A nanobody against a bacterial DUF2442 domain-containing protein

The target sequence: MLHEIVRVSALPKYRLKIEFRDGVSGTIDLSGELYGEVFRPLRDEAFFRQVKVDEFGAVAWPNGADLAPDALYAEITGAALPRRQPEPGSQEGPAPRR

The starting binder, a nanobody of 124 residues: QVQLVESGGGLVQAGGSLTLSCVASGRTSSIYGMGWFRQAPGKEREFVAAIRSDGDYTNYADSVKGRFTISRDDAKNTVYLQMNSLKPEETAVYYCAAKVIGRYGRFSESTLYWGQGTQVTVSS

A model of the two together, with the target as the first chain:
């Protein structure tokens, strides 16, 4: 099943409403996760509101921060994530810090 | 380090067809998706089509829907753009792009890599 996002909306307090083509929708709360060089700028609410579904179907901000659709779908539905492990030496580090 | 090389551009009559290819090399396992953009002289670069590496998502600009088809061959790290029913206003340099990601669980930090472009000229 395709987890295509058809709409993203910024809500107050660093939340997103996400709507999928299959009718699944839900709210994602990012308030505890906006730290580090790429994600800290999202704390500015005017910048946060610039979120969109980009050309590749990801939820993205102008500075290159983005959220993977499969991870968002799994969080909203409570389903297990499809496995896509990072490559050795990828930029997967510790979770962003405050 | 991802390198992208486009090919398949050329001169074609209006109503004709052309297939563009883009071969990716380097750290291709980090590619989230590939796509095509185009830029006509004096205009801004505009989106044409994109496909995710898992093959489950395609996206097309409204102006090309039904006429252009994007596809991929994972074994060759190659993305194709089949362009049918070409119009003179589609004359442009066509650029391949790859979205490369690093991940923090559900978060990503992405970089967009570009090829050098291939010229498509559609004559009337």
């Amino acid at each position: 099943m395709l987890h295509e996002i058809v709409r993203v909306s910024a809500l107050p307090k660093y939340r997103l409403k996400i709507e999928f083509r299959d009718g699944v929708s839900g709210t994602i709360d990012l308030s505890g996760e906006l730290y580090g060089e790429v994600f800290r700028p999202l704390r500015d609410e005017a910048f946060f509101r610039q979120v969109k579904v980009d050309e590749f179907g990801a939820v993205a901000w102008p500075n290159g921060a983005d959220l993977a659709p499969d991870a968002l779908y799994a969080e909203i539905t409570g389903a297990a994530l499809p496995r896509r492990q990072p490559e050795p030496g990828s930029q997967e580090g510790p979770a962003p810090r405050r | 380090q991802v390198q992208l090389v486009e090919s398949g551009g050329g001169l074609v009559q209006a109503g004709g067809s052309l297939t563009l290819s883009c071969v990716a090399s380097g750290r291709t396992s980090s590619i989230y998706g590939m796509g095509w953009f185009r830029q006509a002289p004096g205009k801004e670069r505009e989106f044409v089509a994109a496909i995710r590496s898992d093959g489950d998502y395609t996206n097309y600009a409204d102006s090309v829907k039904g006429r252009f088809t994007i596809s991929r061959d994972d074994a060759k790290n190659t993305v194709y753009l089949q362009m049918n029913s070409l119009k003179p206003e589609e004359t442009a340099v066509y650029y391949c792009a790859a979205k490369v990601i690093g991940r923090y669980g559900r978060f990503s930090e992405s970089t967009l890599y570009w090829g050098q472009g291939t010229q498509v000229t559609v004559s009337s």

The site on the target combined strand residues, including Asp54 and Gly64 to Leu67, helical residues such as Phe39 and Glu75, and loops carrying Glu33, Glu55 and Phe56. A stretch near the target's C-terminus, Glu87 to Pro96, lay alongside. Numbering runs sequentially along each chain and follows no antibody scheme.

Nothing was measured in a lab; every structure and outcome here was computed. Each round made substitutions in the template, meaning the best binder so far, and was judged against it.

Round 1 made K99L and I101P in CDR3. Lys99 had formed salt bridges with target Asp54 and Asp66 and rested against Phe56, while Ile101 had no lasting contact. I'd call the pair a heavy loser for predicted binding. No reliable pose emerged. Leucine cannot pair with carboxylates and proline constrains a backbone, so either could have been responsible.

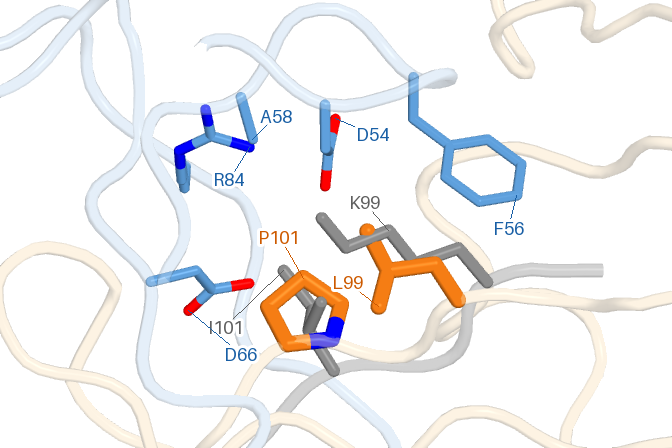
K99L and I101P near target Asp54, Phe56 and Asp66, with old side chains gray, new ones orange and target residues blue. These views use one predicted model apiece and draw its polar contacts as dashes; the description keeps to bonds found in a majority of the models.

Round 2 combined G33R in CDR1 with E109D in CDR3. Gly33 had grazed target Phe56, and Glu109 had leaned on Val38. The predicted binding verdict was that it worsened. The complex could not be modelled with confidence, leaving only guesses: arginine may have crowded Phe56, or the shorter aspartate may have fallen short of Val38.

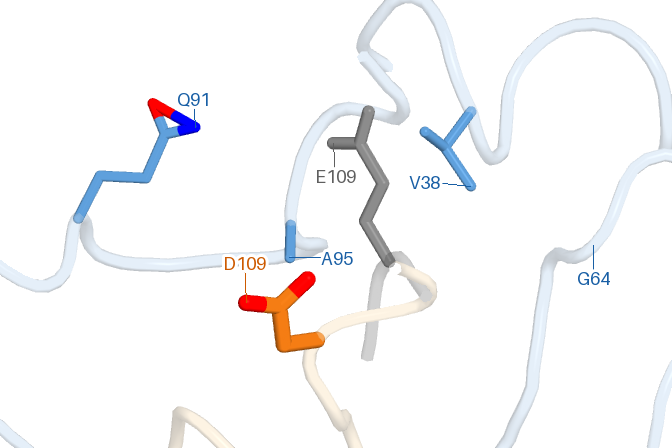
E109D with target Val38 and Gly64.

Round 3 tried D56S and N59F in CDR2. Asp56 had no regular partner, and Asn59 had hydrogen-bonded to the backbone of target Glu55. Where these substitutions were made, predicted affinity slipped. Ser56 remained unengaged, and Phe59 lay against Glu55 without the hydrogen bond. Losing that polar link plausibly outweighed contacts gained elsewhere, such as binder Tyr32 with target Pro69.

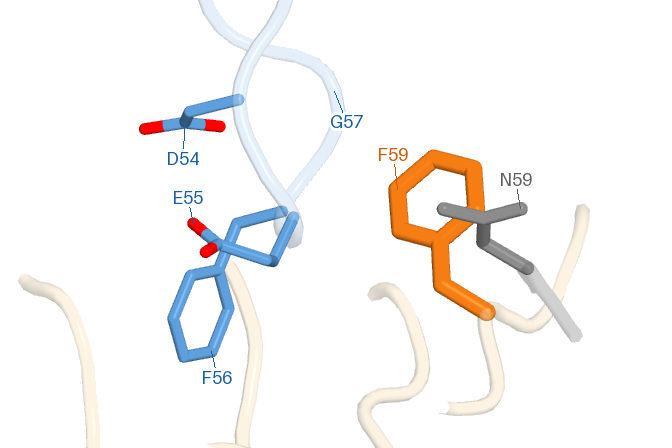
N59F beside target Glu55 and Phe56.

Round 4 introduced G102V and F107L in CDR3. Gly102 had made no sustained contact, whereas Phe107 had sat against target Leu30, Glu33, Phe39 and Leu67. The pair was expected to improve binding greatly, and this design became the template. Val102 reached target Gln91, and Leu107 kept its predecessor's neighbors except Leu30. Binder Arg52 also gained a hydrogen bond to the target's Phe56 backbone. Valine may have steadied the loop, or leucine may have fitted the hydrophobic patch more comfortably; the round could not separate them.

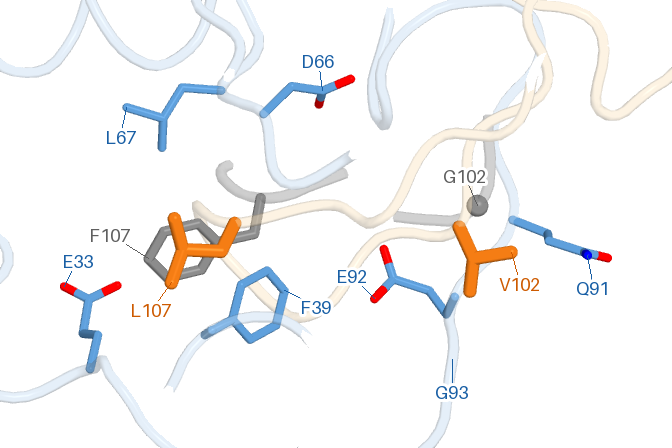
F107L and G102V with target Glu33, Phe39, Leu67 and Gln91.

Round 5 paired Y32M in CDR1 with Y57G in CDR2. Tyr32 had touched target Phe56, and Tyr57 had covered target Glu4, Phe56 and Gly57. This binder underperformed the template in the prediction. Met32 met target Ala58 instead, and Gly57 of the binder held nothing. Removing the broad ring at position 57 seemed the likelier cost.

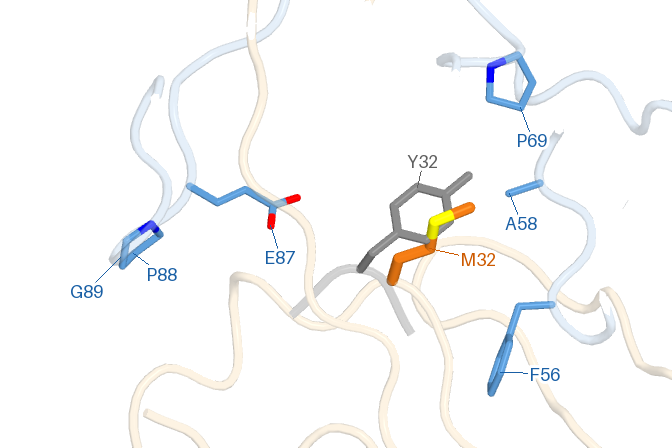
Y32M near target Phe56 and Ala58.

Round 6 made I101L and S108R in CDR3. Ile101 had rested on target Ser90, and Ser108 had bonded backbone to backbone with target Asp66. I'd call the pair neutral for predicted binding, so the template stayed. Leu101 only brushed Asp66, while Arg108 kept the backbone bond, added a salt bridge to Asp66 and touched target Ala68. However, the pose moved and binder Tyr104 left target Phe39, so gains and losses may have cancelled.

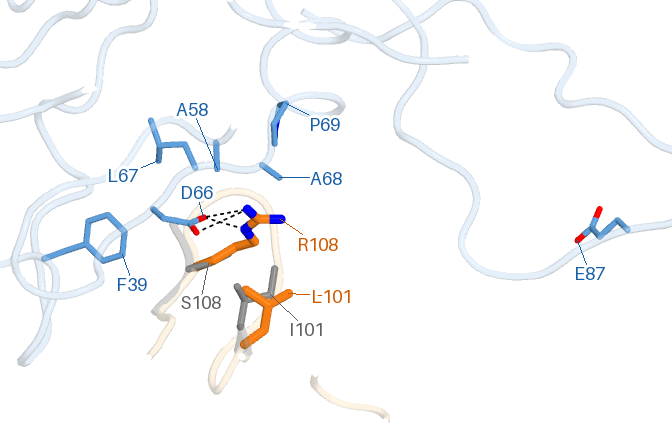
S108R and I101L with target Asp66, Leu67 and Ala68.

Round 7 placed lysines in CDR3 through R106K and S108K. Arg106 had formed salt bridges with target Glu33 and Glu75 and a hydrogen bond to the Asp29 backbone; Ser108 had its backbone link to target Asp66. The verdict on predicted binding was much worse. In a shifted pose, Lys106 retained the salt bridges but missed Asp29, and Lys108 kept its backbone link without forming a salt bridge. Charge alone was probably insufficient at position 106, where arginine's branched head can donate hydrogen bonds in several directions.

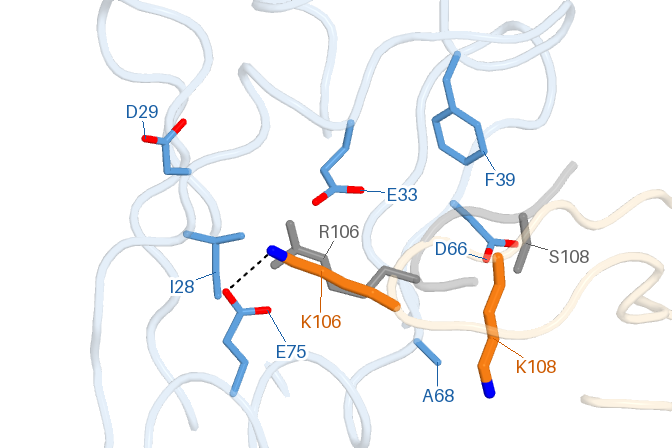
R106K and S108K with target Asp29, Glu33, Asp66 and Glu75.

Round 8 tested K99Y and Y104N in CDR3. Lys99 had bridged target Asp54 and Asp66, and Tyr104 had lain against target Phe39, Gly93 and Pro94. With these substitutions, modelled affinity fell steeply. The binder repositioned, with Tyr99 hydrogen-bonding to target Asp54 and touching Phe56 and Ala58, and Asn104 finding no stable partner. A neutral ring probably could not replace the positive charge, though the lost ring at 104 may also have mattered.

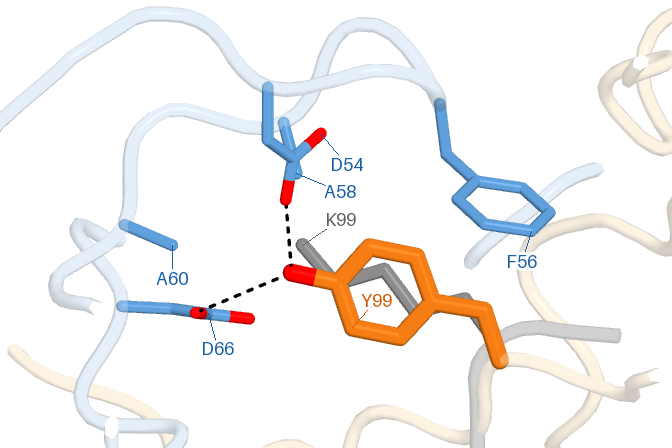
K99Y among target Asp54, Phe56, Ala58 and Asp66.

Round 9 combined G35N in CDR1 with E109Y in CDR3. Gly35 had been just within reach of target Phe56, and Glu109 had contacted Val38. The pair was expected to weaken binding severely. No dependable pose was found to explain it, although both substitutions added bulk where room may have been scarce.

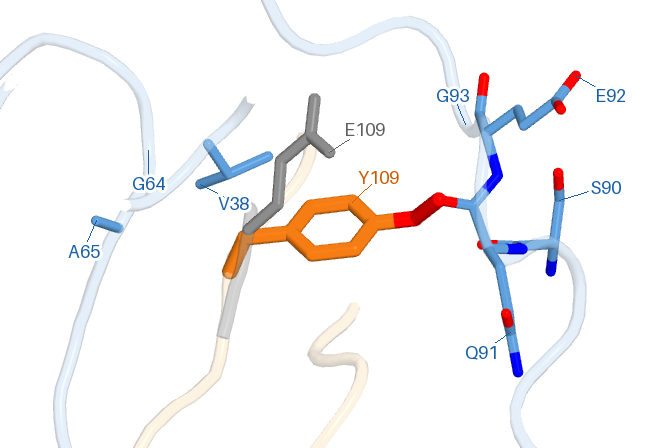
E109Y near target Val38, Gly64 and Ala65.

Round 10 made R106K and S110V in CDR3. Arg106 had engaged target Asp29, Glu33 and Glu75, while Ser110 had hydrogen-bonded to the Gly64 backbone. This binder was predicted to fall far short of the template. The pose changed, Lys106 merely touched Glu33, and Val110 rested on target Asp66 with the Gly64 bonds gone. Suspicion of R106K grew, but valine's lack of a hydroxyl offered a second explanation.

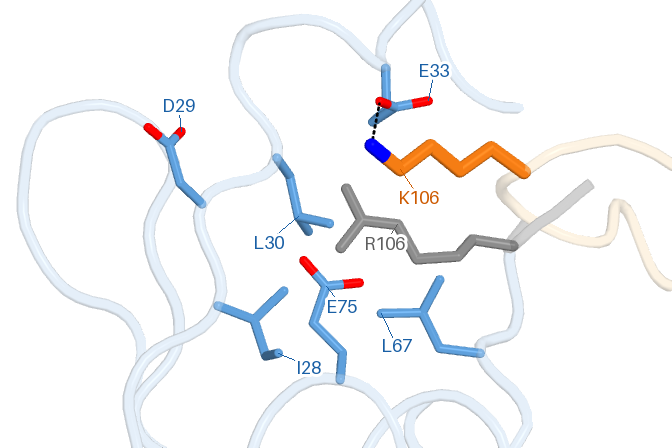
R106K with target Asp29, Glu33 and Glu75.

Round 11 tried S29R in CDR1 and S108T in CDR3. Ser29 had skimmed target Gly89 and Ser90, and Ser108 had paired with the Asp66 backbone. I'd call the combination a loser for predicted binding. Arg29 formed a salt bridge with target Glu87 and Thr108 added hydrogen bonds to Asp66. Yet the binder shifted, parting its Phe37 from target Glu55 and its Tyr104 from target Phe39. The new polar bonds apparently did not repay the disturbance.

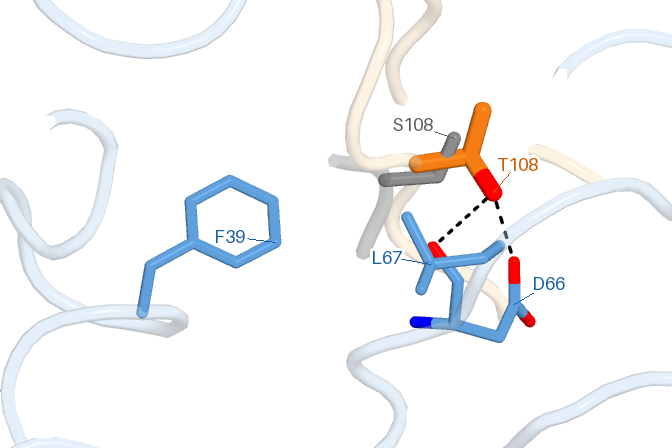
S108T with target Phe39, Asp66 and Leu67.

Round 12 made A50V and N59D in CDR2. Ala50 had abutted target Phe56, and Asn59 had bonded to the Glu55 backbone. The computed verdict was that binding worsened sharply. Val50 still touched Phe56, but the pose moved, Asp59 disengaged, and binder Arg52 lost its bond to the Phe56 backbone. Aspartate lacks asparagine's side-chain donor and may have been repelled by Glu55; valine may also have been too large.

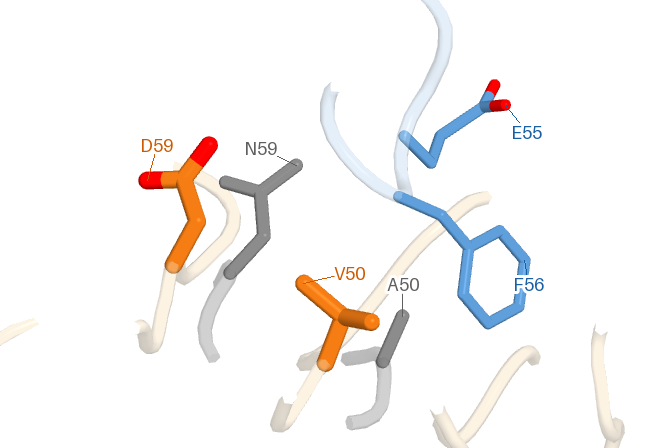
A50V and N59D beside target Glu55 and Phe56.

Round 13 introduced K99I and S108D in CDR3. Lys99 and Ser108 had both engaged target Asp66, by salt bridge and backbone bond respectively, with Lys99 also reaching target Asp54 and Phe56. Where these were made, predicted affinity dropped a long way. No trustworthy pose resulted. Removing a positive charge and adding a negative one beside Asp66 probably made the electrostatics unfavorable.

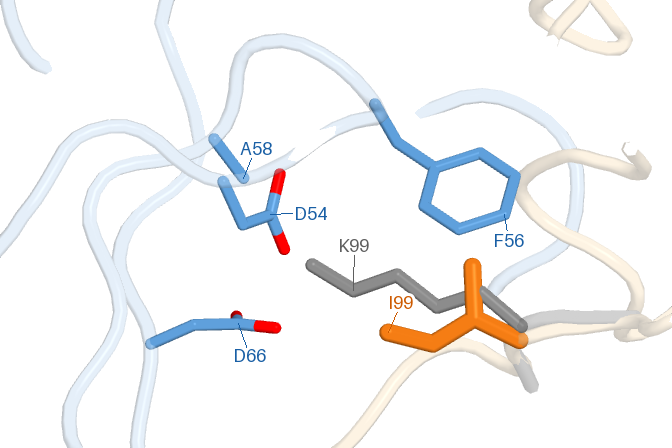
K99I, with the variant laid onto the template's pose, near target Asp54, Phe56 and Asp66.

Round 14 paired S30N in CDR1 with Y104F in CDR3. Ser30 had lightly touched target Gly89 to Gln91, and Tyr104 had met target Phe39, Gly93 and Pro94. The pair was expected to weaken binding. Asn30 made no lasting contact, and Phe104 lay against target Arg84 instead of the former partners. Tyrosine's hydroxyl may have helped position the ring, although no hydrogen bond from it had been seen.

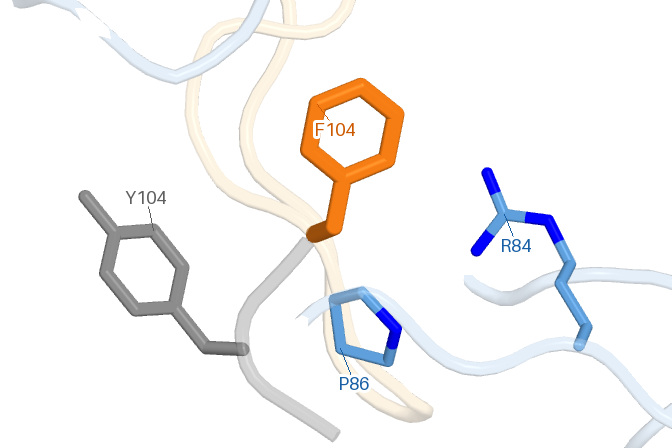
Y104F, with the template laid onto the new pose, near target Arg84 and Pro86.

Round 15 tested K99N and Y104W in CDR3. Lys99 had paired with target Asp54 and Asp66, and Tyr104 had spanned target Phe39, Gly93 and Pro94. In the prediction, this binder badly underperformed the template. Its placement was too uncertain to read. The missing charge at 99 again offered an explanation, though tryptophan might also have been too bulky.

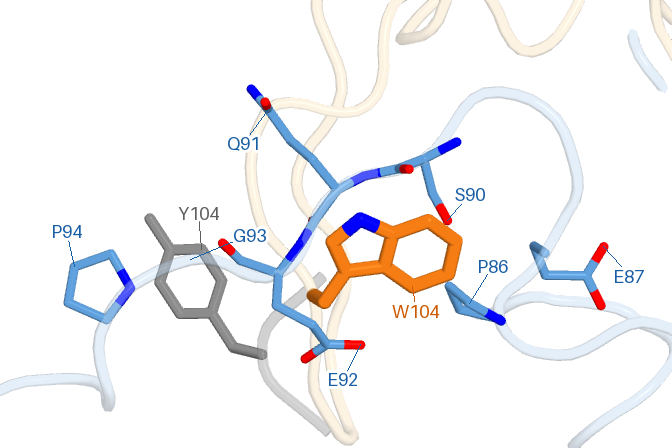
Y104W, with the variant laid onto the template's pose, near target Gln91 to Pro94.

Round 16 made R103G and S110T in CDR3. Arg103 had touched target Ser90 and bonded backbone to backbone with Gln91 and Gly93, while Ser110 had held target Gly64. I'd call these a losing pair for predicted binding. Thr110 preserved the Gly64 bonds, but Gly103 only grazed Gln91, and in the altered pose binder Arg106 lost target Asp29. Glycine's flexibility may have loosened the backbone pairing with the target's tail.

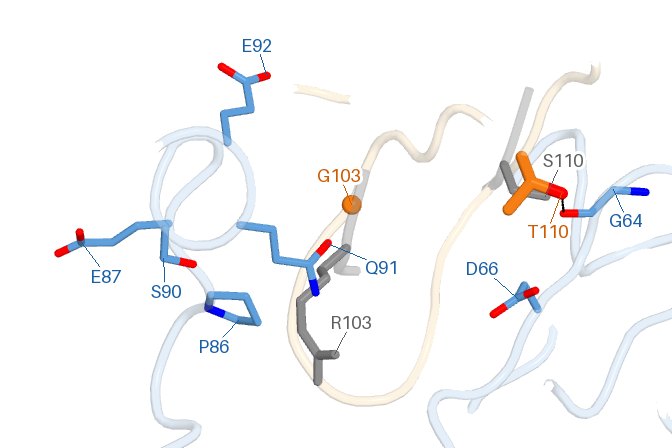
S110T and R103G with target Gly64, Asp66, Ser90 and Gln91.

Round 17 combined Y32G in CDR1 with I101L in CDR3. Tyr32 had leaned on target Phe56, and Ile101 on Ser90. The predicted binding verdict was that it improved, and this design became the template. Gly32 just brushed target Pro88, while Leu101 contacted both Asp66 and Ser90. Binder Ser30 gained a hydrogen bond to target Gln91, and binder Tyr57 reached target Leu2. Removing the ring may have let the tail settle against CDR1. I101L had been part of a neutral pair in round 6, but neither substitution was tested alone.

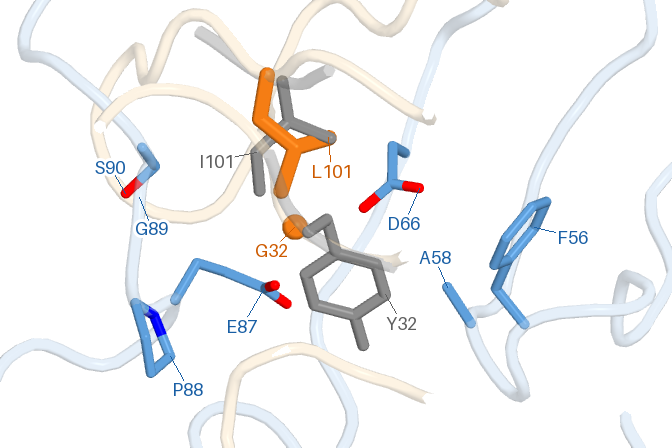
I101L and Y32G with target Phe56, Asp66, Pro88 and Ser90.

That design was the best overall, carrying Y32G, I101L, G102V and F107L. It had a confidently modelled interface and was predicted to bind far better than the starting nanobody.

The final sequence: QVQLVESGGGLVQAGGSLTLSCVASGRTSSIGGMGWFRQAPGKEREFVAAIRSDGDYTNYADSVKGRFTISRDDAKNTVYLQMNSLKPEETAVYYCAAKVLVRYGRLSESTLYWGQGTQVTVSS

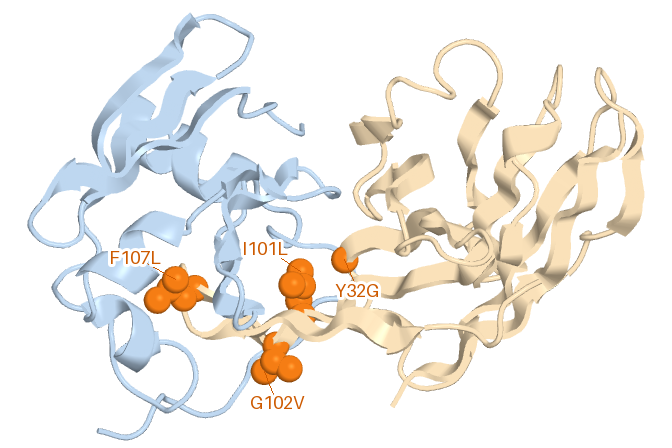
The whole final complex, with the target pale blue, the binder pale orange and side chains that differ from the start as orange spheres.

The predictions favored a binder that met this target's acidic patches with well-placed positive charges: Lys99 against target Asp54 and Asp66, and Arg106 against Glu33, Glu75 and the Asp29 backbone. Around target Phe56 they favored a small Ala50 and an aromatic Tyr57, with Asn59 hydrogen-bonding to the neighboring Glu55 backbone. At target Phe39 they favored Tyr104 and Leu107, and along the Gly64 to Asp66 strand, backbone pairing from Ser108 and Ser110, helped by the latter's hydroxyl. Binder Gly32, Leu101, Val102 and Arg103 accompanied a close fit to the target's tail, though such a loop may be mobile and those contacts deserve caution.

The predictions disfavored an uncharged residue at binder position 99, lysine at 106, aspartate at 59 or 108, replacements for Tyr104 or Glu109, and added bulk at 33 or 35. All of these were tested in pairs, so individual blame remained an inference. New salt bridges brought no predicted gain when they came with a shifted pose and the loss of established contacts.